Student: The target is antibiotic biosynthesis monooxygenase (modular protein) from Burkholderiaceae.

Target sequence: MRGIVAKIKVKEGREAEFEVLANGLVTESRREAGCLSYDLWRSDEAREYVFIERYGDEAAAQAHVKSDHYRRIGRQMGALMDGVPTVFRLALLESDAGVATADQVHVSDGYNDSARAMLVARWLNHFGVDDARRLDLGTLGAIQQYVENGVPPPERAA

Starting antibody Fv: VH: QVQLVQSGAEVKKPGASVKVSCKAFGYNFTYDFIHWVRQAPGQGLEWVGWINLAYGTTKYAQKFQGRVTMTRDTSISTAYMELSRLRSDDTAVYYCARELEPDYFWWLDVWGQGTMVTVSS VL: DIQMTQSPSSVSASVGDRVTIACRASQDISSYLNWYQQRPGKAPQLLIYAASKLQSGVPSRFSGSGSGTDFTLTINSLQPEDFATYYCQQDYTPSATFGGGTKLEIK

Here is the predicted structure of the unmutated complex.
């Protein structure tokens, strides 16, 4: 299972235009065969938006970024961005049915570009969701804060 | 190392067709967009079209509509461009190029070596 | 269709010179402009993407600027390997439209 978290700052005064385009991207992306979830969130920070996306495998995630709707709508959104987006590409760390094996997940095997990506996936798994649409905005905002500070989820109690 | 290797030079008569191949090495070919770009002798670069390798969908420049067909065979990591009803002004080097997209920006990062197609009476 | 116009069509310059190449789009393309270098007998190579961002491995003497309709490639302190043809390419639509090119020649 693959995830993408994209954080986007929008040019002042262009928020409504961005939201129209971004919601169009959400609609088209949810039609992709390999897309498990695709949600647009507004941050507590001004002019800041977050896409939280989940795909069945790497092939499905690649199919999304290579889709006609992404290439078209993504360019229109890119014209409205204030700076370069921050994008985390994630692989789910599977915990088997034995939740007692959560300590098998290695969060701090040394720093690399994938470390933050793995933290987002671990936090989603900690809340017991395979669909980000089941989480409230407060929980998603907390996950983002924990990931930005390199904080892993606690070991799972049950 | 990522490479695109094209088929060899072709000499054709007006009215014929040509099919140029572009074989990928060193990466997973299945999800790319492959662009075709041509360059007549002493001239600039001219976009011909692209093929989406995942879905087989295409887009062609209006100038080539009805004369160009782009296909792929993902089992052998090969893209094809076929141009029909050739005329002397189709004489050019034809390049294939991979589209790369990291974060909402696109460019052509890997190019084939080019295939010279000469159309002469 | 977006049309890309480059100027000048050719430039003569010496090693060590500063050269500026212009590219104009027929409509606002934001920062969706790429610059390619093509050496004689070779395929093009990316220099700059998103109007101003250097591709990995490209020397810092290359820089790009502009947004909207008017864009500039600047080469500071020309080196012998920089004598080539340079192309801008719009990326605002997926139809990879190129400028006519600028040939940079010695002297």
């Amino acid at each position: 299972m693959r995830g993408i978290v994209a954080k986007i700052k929008v040019k002042e005064g262009r928020e409504a235009e961005f939201e129209v385009l971004a919601n169009g991207l959400v609609t088209e992306s949810r039609r992709e065969a390999g897309c498990l979830s695709y949600d647009l969130w507004r941050s507590d920070e001004a002019r800041e938006y977050v896409f939280i996306e989940r795909y069945g495998d790497e092939a499905a995630a690649q199919a999304h970024v290579k889709s006609d709707h992404y290439r078209r709508i993504g360019r229109q959104m890119g014209a409205l961005m204030d700076g370069v987006p921050t994008v985390f590409r994630l692989a789910l760390l599977e915990s088997d049915a034995g939740v007692a094996t959560a300590d098998q997940v290695h969060v701090s095997d040394g720093y690399n570009d994938s470390a933050r990506a793995m933290l987002v996936a671990r936090w989603l798994n900690h809340f017991g969701v395979d669909d980000a649409r089941r989480l409230d905005l407060g929980t998603l905002g907390a996950i983002q804060q924990y990931v930005e500070n390199g904080v892993p989820p606690p070991e799972r109690a049950a | 190392q990522v490479q695109l290797v094209q088929s060899g030079a072709e000499v054709k008569k007006p009215g014929a067709s040509v099919k140029v191949s572009c074989k990928a090495f060193g990466y997973n070919f299945t999800y790319d967009f492959i662009h075709w770009v041509r360059q007549a002798p002493g001239q600039g670069l001219e976009w011909v079209g692209w093929i989406n390798l995942a879905y087989g969908t295409t887009k062609y420049a209006q100038k080539f509509q009805g004369r160009v067909t782009m296909t792929r065979d993902t089992s052998i990591s090969t893209a094809y461009m076929e141009l029909s009803r050739l005329r002397s002004d189709d004489t050019a080097v034809y390049y294939c190029a991979r589209e790369l997209e990291p974060d909402y920006f696109w460019w052509l990062d890997v190019w084939g070596q080019g295939t010279m197609v000469t159309v002469s009476s | 269709d977006i049309q890309m116009t480059q100027s000048p069509s050719s430039v003569s310059a010496s090693v060590g010179d500063r050269v500026t190449i212009a590219c104009r789009a027929s409509q606002d393309i934001s920062s969706y402009l790429n610059w390619y270098q093509q050496r004689p007998g070779k395929a093009p190579q990316l220099l700059i993407y998103a109007a101003s961002k250097l591709q990995s491995g490209v020397p810092s003497r290359f820089s790009g600027s502009g947004s909207g309709t008017d864009f500039t490639l600047t080469i500071n302190s020309l080196q012998p390997e920089d004598f080539a043809t340079y192309y801008c390419q719009q990326d605002y639509t997926p139809s990879a439209t190129f400028g006519g090119g600028t040939k940079l020649e010695i002297k």

Tutor: All structures and binding effects here come from computation rather than measurement.

Student: Numbering each chain sequentially, with H: for heavy, L: for light and no prefix for the target, what comes of H:phenylalanine 33 to tyrosine with L:tyrosine 92 to phenylalanine?

Tutor: The pair is predicted to strengthen binding and gives the new working design. H:Tyr33 keeps the ring contacts with Lys66 and Arg71, adding hydrogen bonds to Arg71 and the Lys66 backbone. Nearby, H:Tyr31 gains Ala63 and Lys66. L:Tyr92 rests against Ala79, whereas L:Phe92 only grazes it and Arg75. The added hydroxyl plausibly helps, but neither substitution is tested alone.

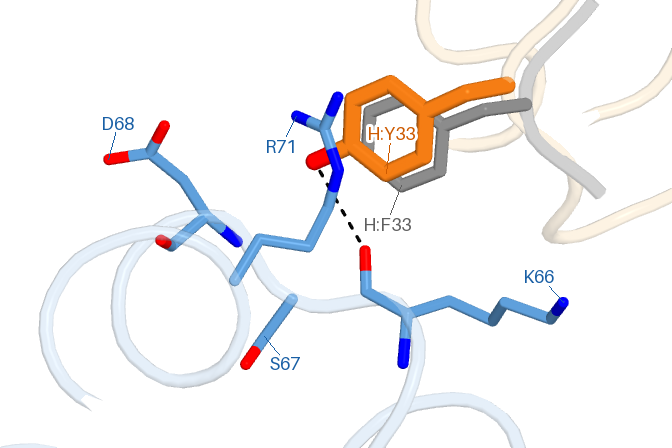
H:phenylalanine 33 to tyrosine near Lys66 and Arg71, with the old side chain gray, the new one orange and target residues blue. These views use one predicted model apiece and draw its polar contacts as dashes; the text counts only contacts that most of the models share.

Student: What about H:phenylalanine 105 to serine with L:tyrosine 32 to phenylalanine?

Tutor: This scores far below the working design. Beforehand, H:Phe105 brushes Val84 and L:Tyr32 lies against Arg75 and Gly78. Afterward, the antibody cannot be placed reliably, so its new contacts are unknown. Losing the heavy-chain ring, the light-chain hydroxyl or both could be responsible.

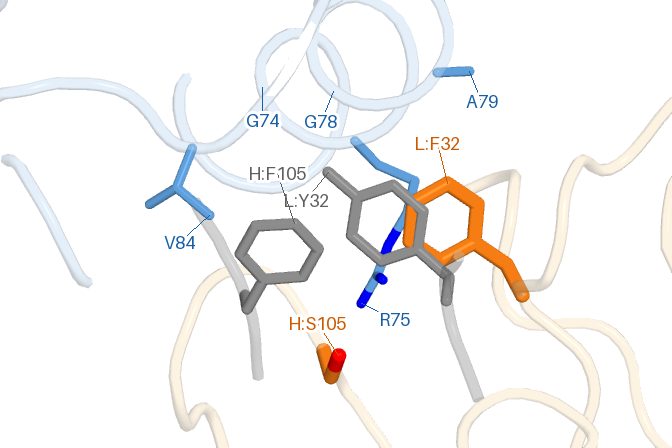
L:tyrosine 32 to phenylalanine and H:phenylalanine 105 to serine, with Arg75, Gly78 and Val84.

Student: And L:proline 94 to leucine?

Tutor: It scores above the working design and is carried forward. Proline contacts Arg71 and Arg75; leucine keeps both and reaches Arg72. Its branched, nonpolar side chain may suit the hydrocarbon stems of these helical arginines. The gain comes despite H:Tyr31 losing Ala59 and H:Tyr33 losing its hydrogen bond to Arg71.

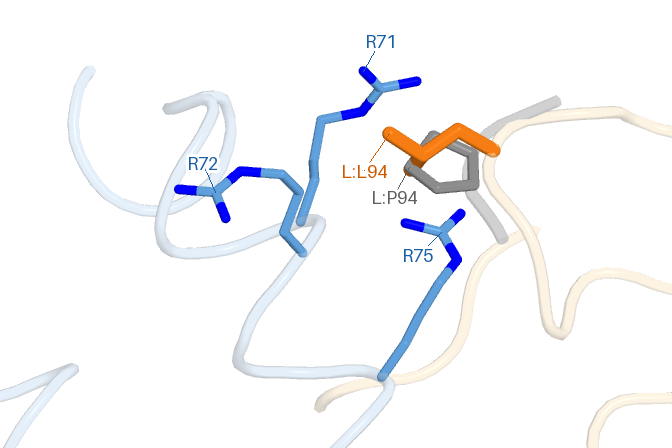
L:proline 94 to leucine beside Arg71, Arg72 and Arg75.

Student: How does H:tryptophan 50 to glutamine fare alongside H:tyrosine 104 to methionine?

Tutor: Together they are predicted to weaken binding greatly. H:Gln50 replaces tryptophan's packing against Arg71 with a hydrogen bond. H:Met104 retains Tyr70, Gly74 and Met77, but lacks tyrosine's contacts with Ile8, Met81 and Pro85 and its backbone hydrogen bond to Tyr70. New hydrogen bonds elsewhere do not compensate. Underfilling this largely hydrophobic patch is a likely cost, though the two effects cannot be separated.

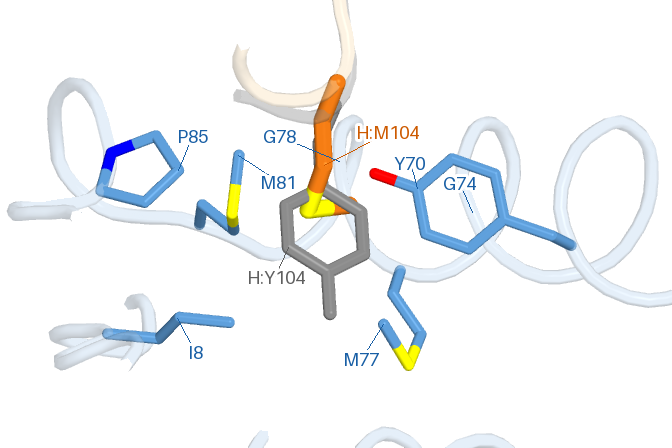
H:tyrosine 104 to methionine among Ile8, Tyr70, Met77, Met81 and Pro85.

Student: What does H:tyrosine 55 to lysine do?

Tutor: It scores about level, so the working design stays. H:Tyr55 has no consistent partner, while H:Lys55 forms a salt bridge with Asp68, which also gains a hydrogen bond from H:Tyr33. The cost of taking those charges away from water may cancel their attraction.

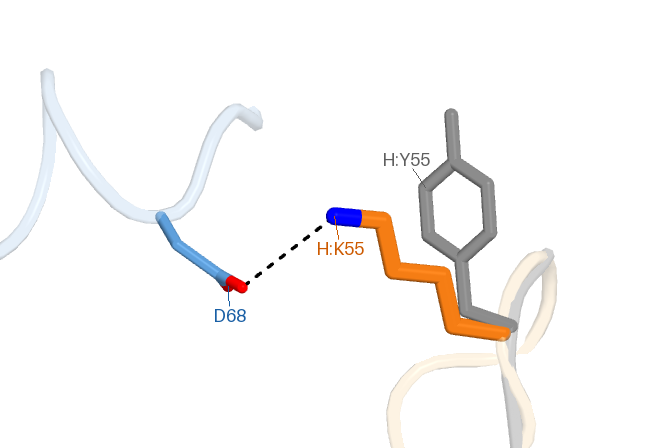
H:tyrosine 55 to lysine, shown with Asp68.

Student: Suppose H:phenylalanine 105 to aspartate is combined with L:alanine 50 to tryptophan?

Tutor: That design falls far below the working design. H:Phe105 originally sits against Val84, with L:Ala50 just within reach of it; the variant has no dependable binding geometry. A charge beside valine could be unfavorable, or tryptophan could crowd the site.

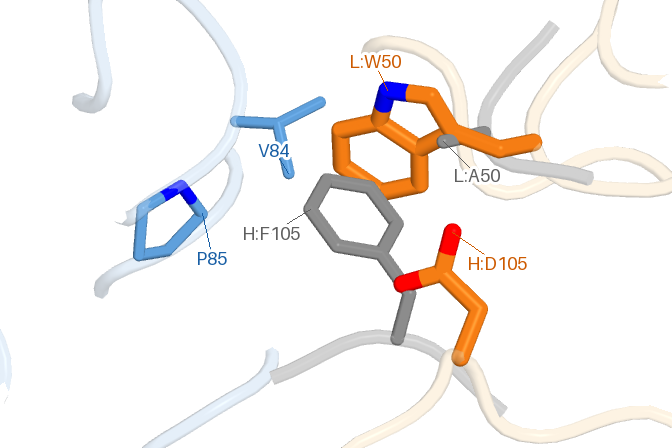
H:phenylalanine 105 to aspartate and L:alanine 50 to tryptophan near Val84 and Pro85.

Student: What happens with L:aspartate 91 to glutamine?

Tutor: Predicted binding weakens sharply. Both residues hydrogen-bond to Arg75 through their backbone, but only aspartate makes the salt bridge. Since this substitution stands alone, it suggests that the negative charge matters and a neutral amide cannot replace it.

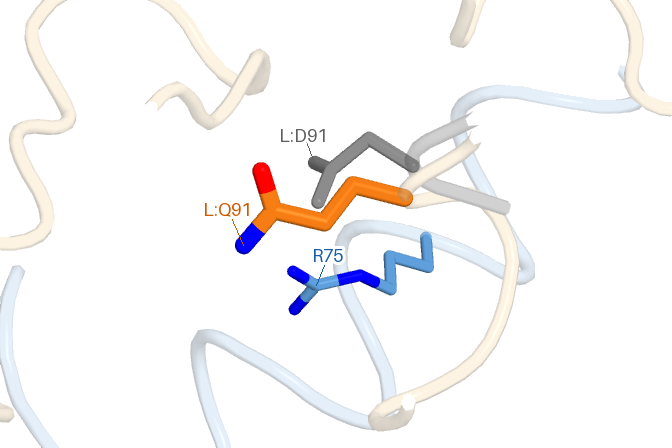
L:aspartate 91 to glutamine next to Arg75.

Student: And H:tyrosine 33 to proline?

Tutor: Proline scores far below tyrosine. It loses the hydrogen bond to the Lys66 backbone and only skims Lys66 and Arg71. H:Glu101 also gives up Val65 and its Lys66 salt bridge, while gaining a hydrogen bond to Tyr70. Removing the ring probably leaves a gap, and proline may distort the loop.

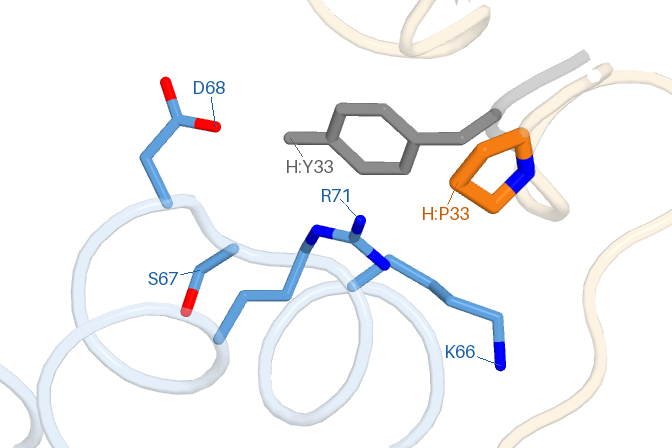
H:tyrosine 33 to proline, with Lys66, Asp68 and Arg71.

Student: How about H:glutamate 99 to aspartate?

Tutor: It is predicted to weaken binding substantially. H:Glu99 forms a salt bridge with Arg71, and the aspartate design yields no trustworthy complex to compare. Aspartate keeps the charge but is one carbon shorter, so reach seems to matter.

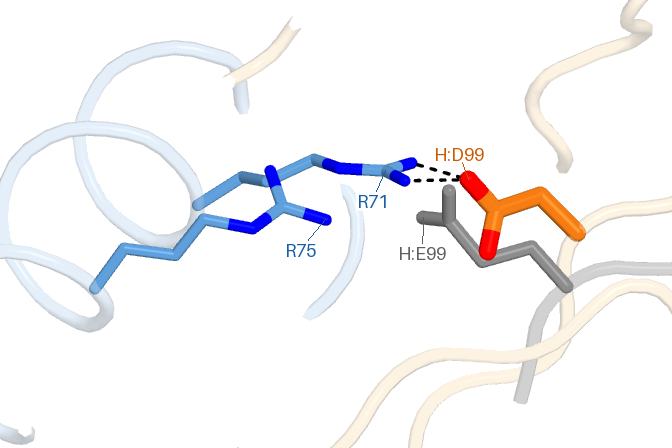
H:glutamate 99 to aspartate near Arg71 and Arg75.

Student: What follows from H:histidine 35 to tryptophan plus L:serine 30 to glycine?

Tutor: The result scores below the working design. Either residue at H:35 makes only marginal contact with Arg71, while L:Gly30 loses serine's contact with Ala79. H:Glu101 again trades Val65 and Lys66 for a hydrogen bond to Tyr70. The extra bulk appears to add nothing at the interface, but either substitution could carry the penalty.

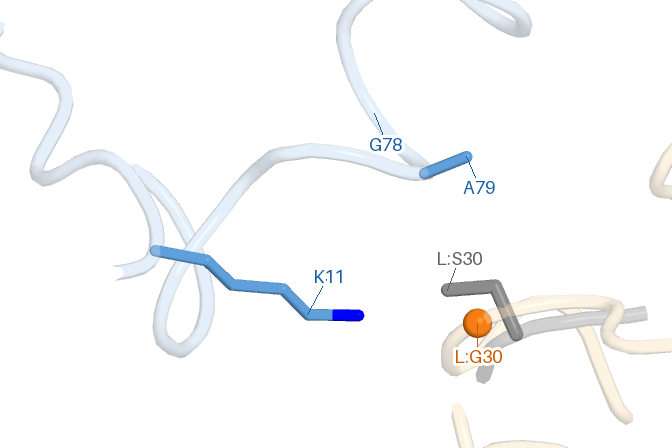
L:serine 30 to glycine, with Lys11, Gly78 and Ala79.

Student: Where does H:tryptophan 106 to glutamine land?

Tutor: Far below the working design. H:Trp106 spans Tyr70, Arg71, Gly74 and Arg75 along one helix face, whereas the glutamine design's placement is uncertain. A small polar side chain probably cannot cover the surface that glycine leaves open to a broad ring.

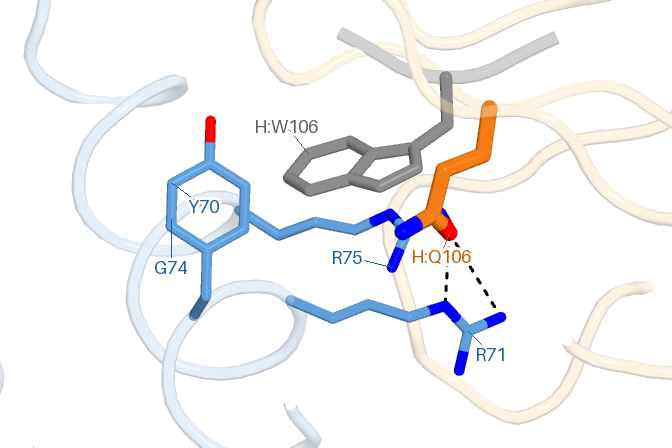
H:tryptophan 106 to glutamine beside Tyr70, Arg71, Gly74 and Arg75.

Student: And H:aspartate 103 to asparagine?

Tutor: This is predicted to strengthen binding, and it joins the working design. H:Asp103 contacts Val87 and forms a salt bridge with Arg89; H:Asn103 gives up both and settles against Val84. H:Tyr31 gains Gln62, H:Tyr33 regains its hydrogen bond to Arg71, and H:Glu101 switches from Val65 and Lys66 to hydrogen-bonding Tyr70. That switch also occurs in lower-scoring designs, so it cannot explain the gain alone. A neutral residue may sit more easily beside these valines.

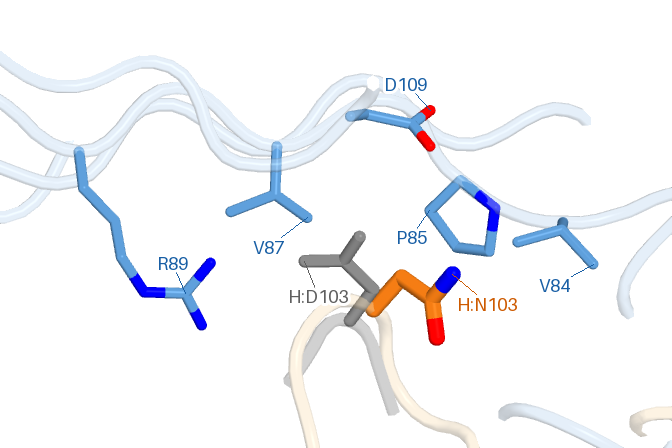
H:aspartate 103 to asparagine among Val84, Val87 and Arg89.

Student: What is the effect of L:leucine 94 to arginine?

Tutor: Binding is predicted to weaken a great deal. L:Arg94 touches Arg71 and Arg75 as leucine does, but brings its positive charge close to Arg71, making repulsion the likely cause.

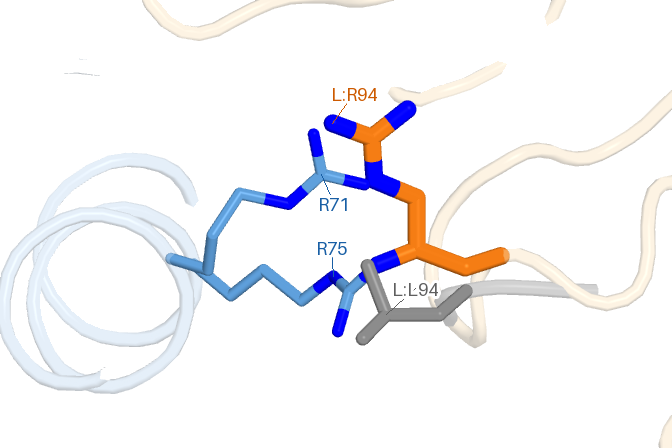
L:leucine 94 to arginine near Arg71 and Arg75, with the old binder superimposed on the new pose.

Student: And L:leucine 94 to phenylalanine?

Tutor: Phenylalanine scores below leucine, which stays. It keeps Arg71 and Arg75 and adds Arg72, which leucine no longer reaches in the working design. The contacts do not explain the drop; perhaps a rigid ring fits less comfortably.

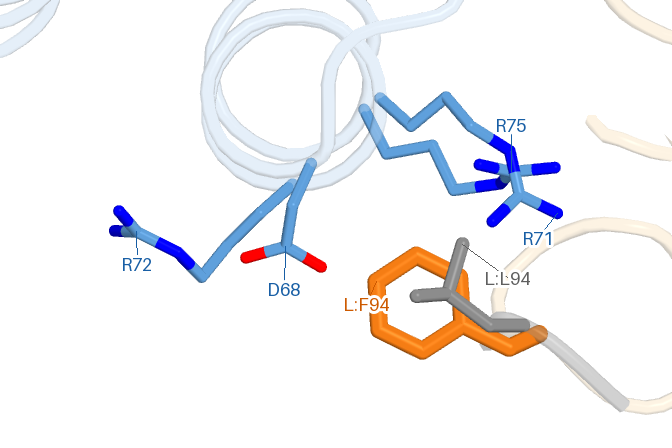
L:leucine 94 to phenylalanine, with Arg71, Arg72 and Arg75.

Student: Which design ranks highest overall?

Tutor: The one carrying H:Tyr33, H:Asn103, L:Phe92 and L:Leu94. It scores far above the start, with a confidently predicted interface.

Its sequence: VH: QVQLVQSGAEVKKPGASVKVSCKAFGYNFTYDYIHWVRQAPGQGLEWVGWINLAYGTTKYAQKFQGRVTMTRDTSISTAYMELSRLRSDDTAVYYCARELEPNYFWWLDVWGQGTMVTVSS VL: DIQMTQSPSSVSASVGDRVTIACRASQDISSYLNWYQQRPGKAPQLLIYAASKLQSGVPSRFSGSGSGTDFTLTINSLQPEDFATYYCQQDFTLSATFGGGTKLEIK

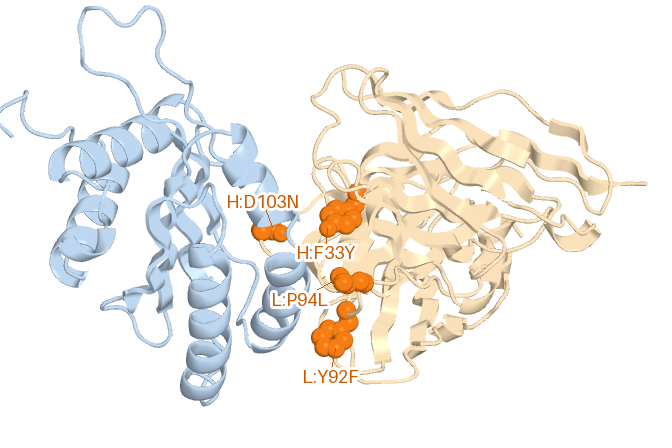
The whole final complex, with the target pale blue, the binder pale orange and side chains that differ from the start as orange spheres.

Student: So what does this target want from a binder?

Tutor: The predictions favor acidic partners for two helical arginines: H:Glu99, with its full reach, for Arg71, and L:Asp91 for Arg75. They also favor tryptophan at H:106 across that helix, tyrosine at H:33 by Lys66, leucine at L:94 and neutral asparagine at H:103. H:Tyr104 in the hydrophobic patch, H:Phe105 on Val84 and L:Tyr32 by Arg75 look worth keeping, though that evidence comes from paired substitutions.

The predictions argue against shrinking the central aromatics, shortening H:Glu99, neutralizing L:Asp91, or placing a positive charge or aromatic ring at L:94. Salt bridges are best judged by site: those to Arg71 and Arg75 appear important, while those to Asp68 and Arg89 appear dispensable.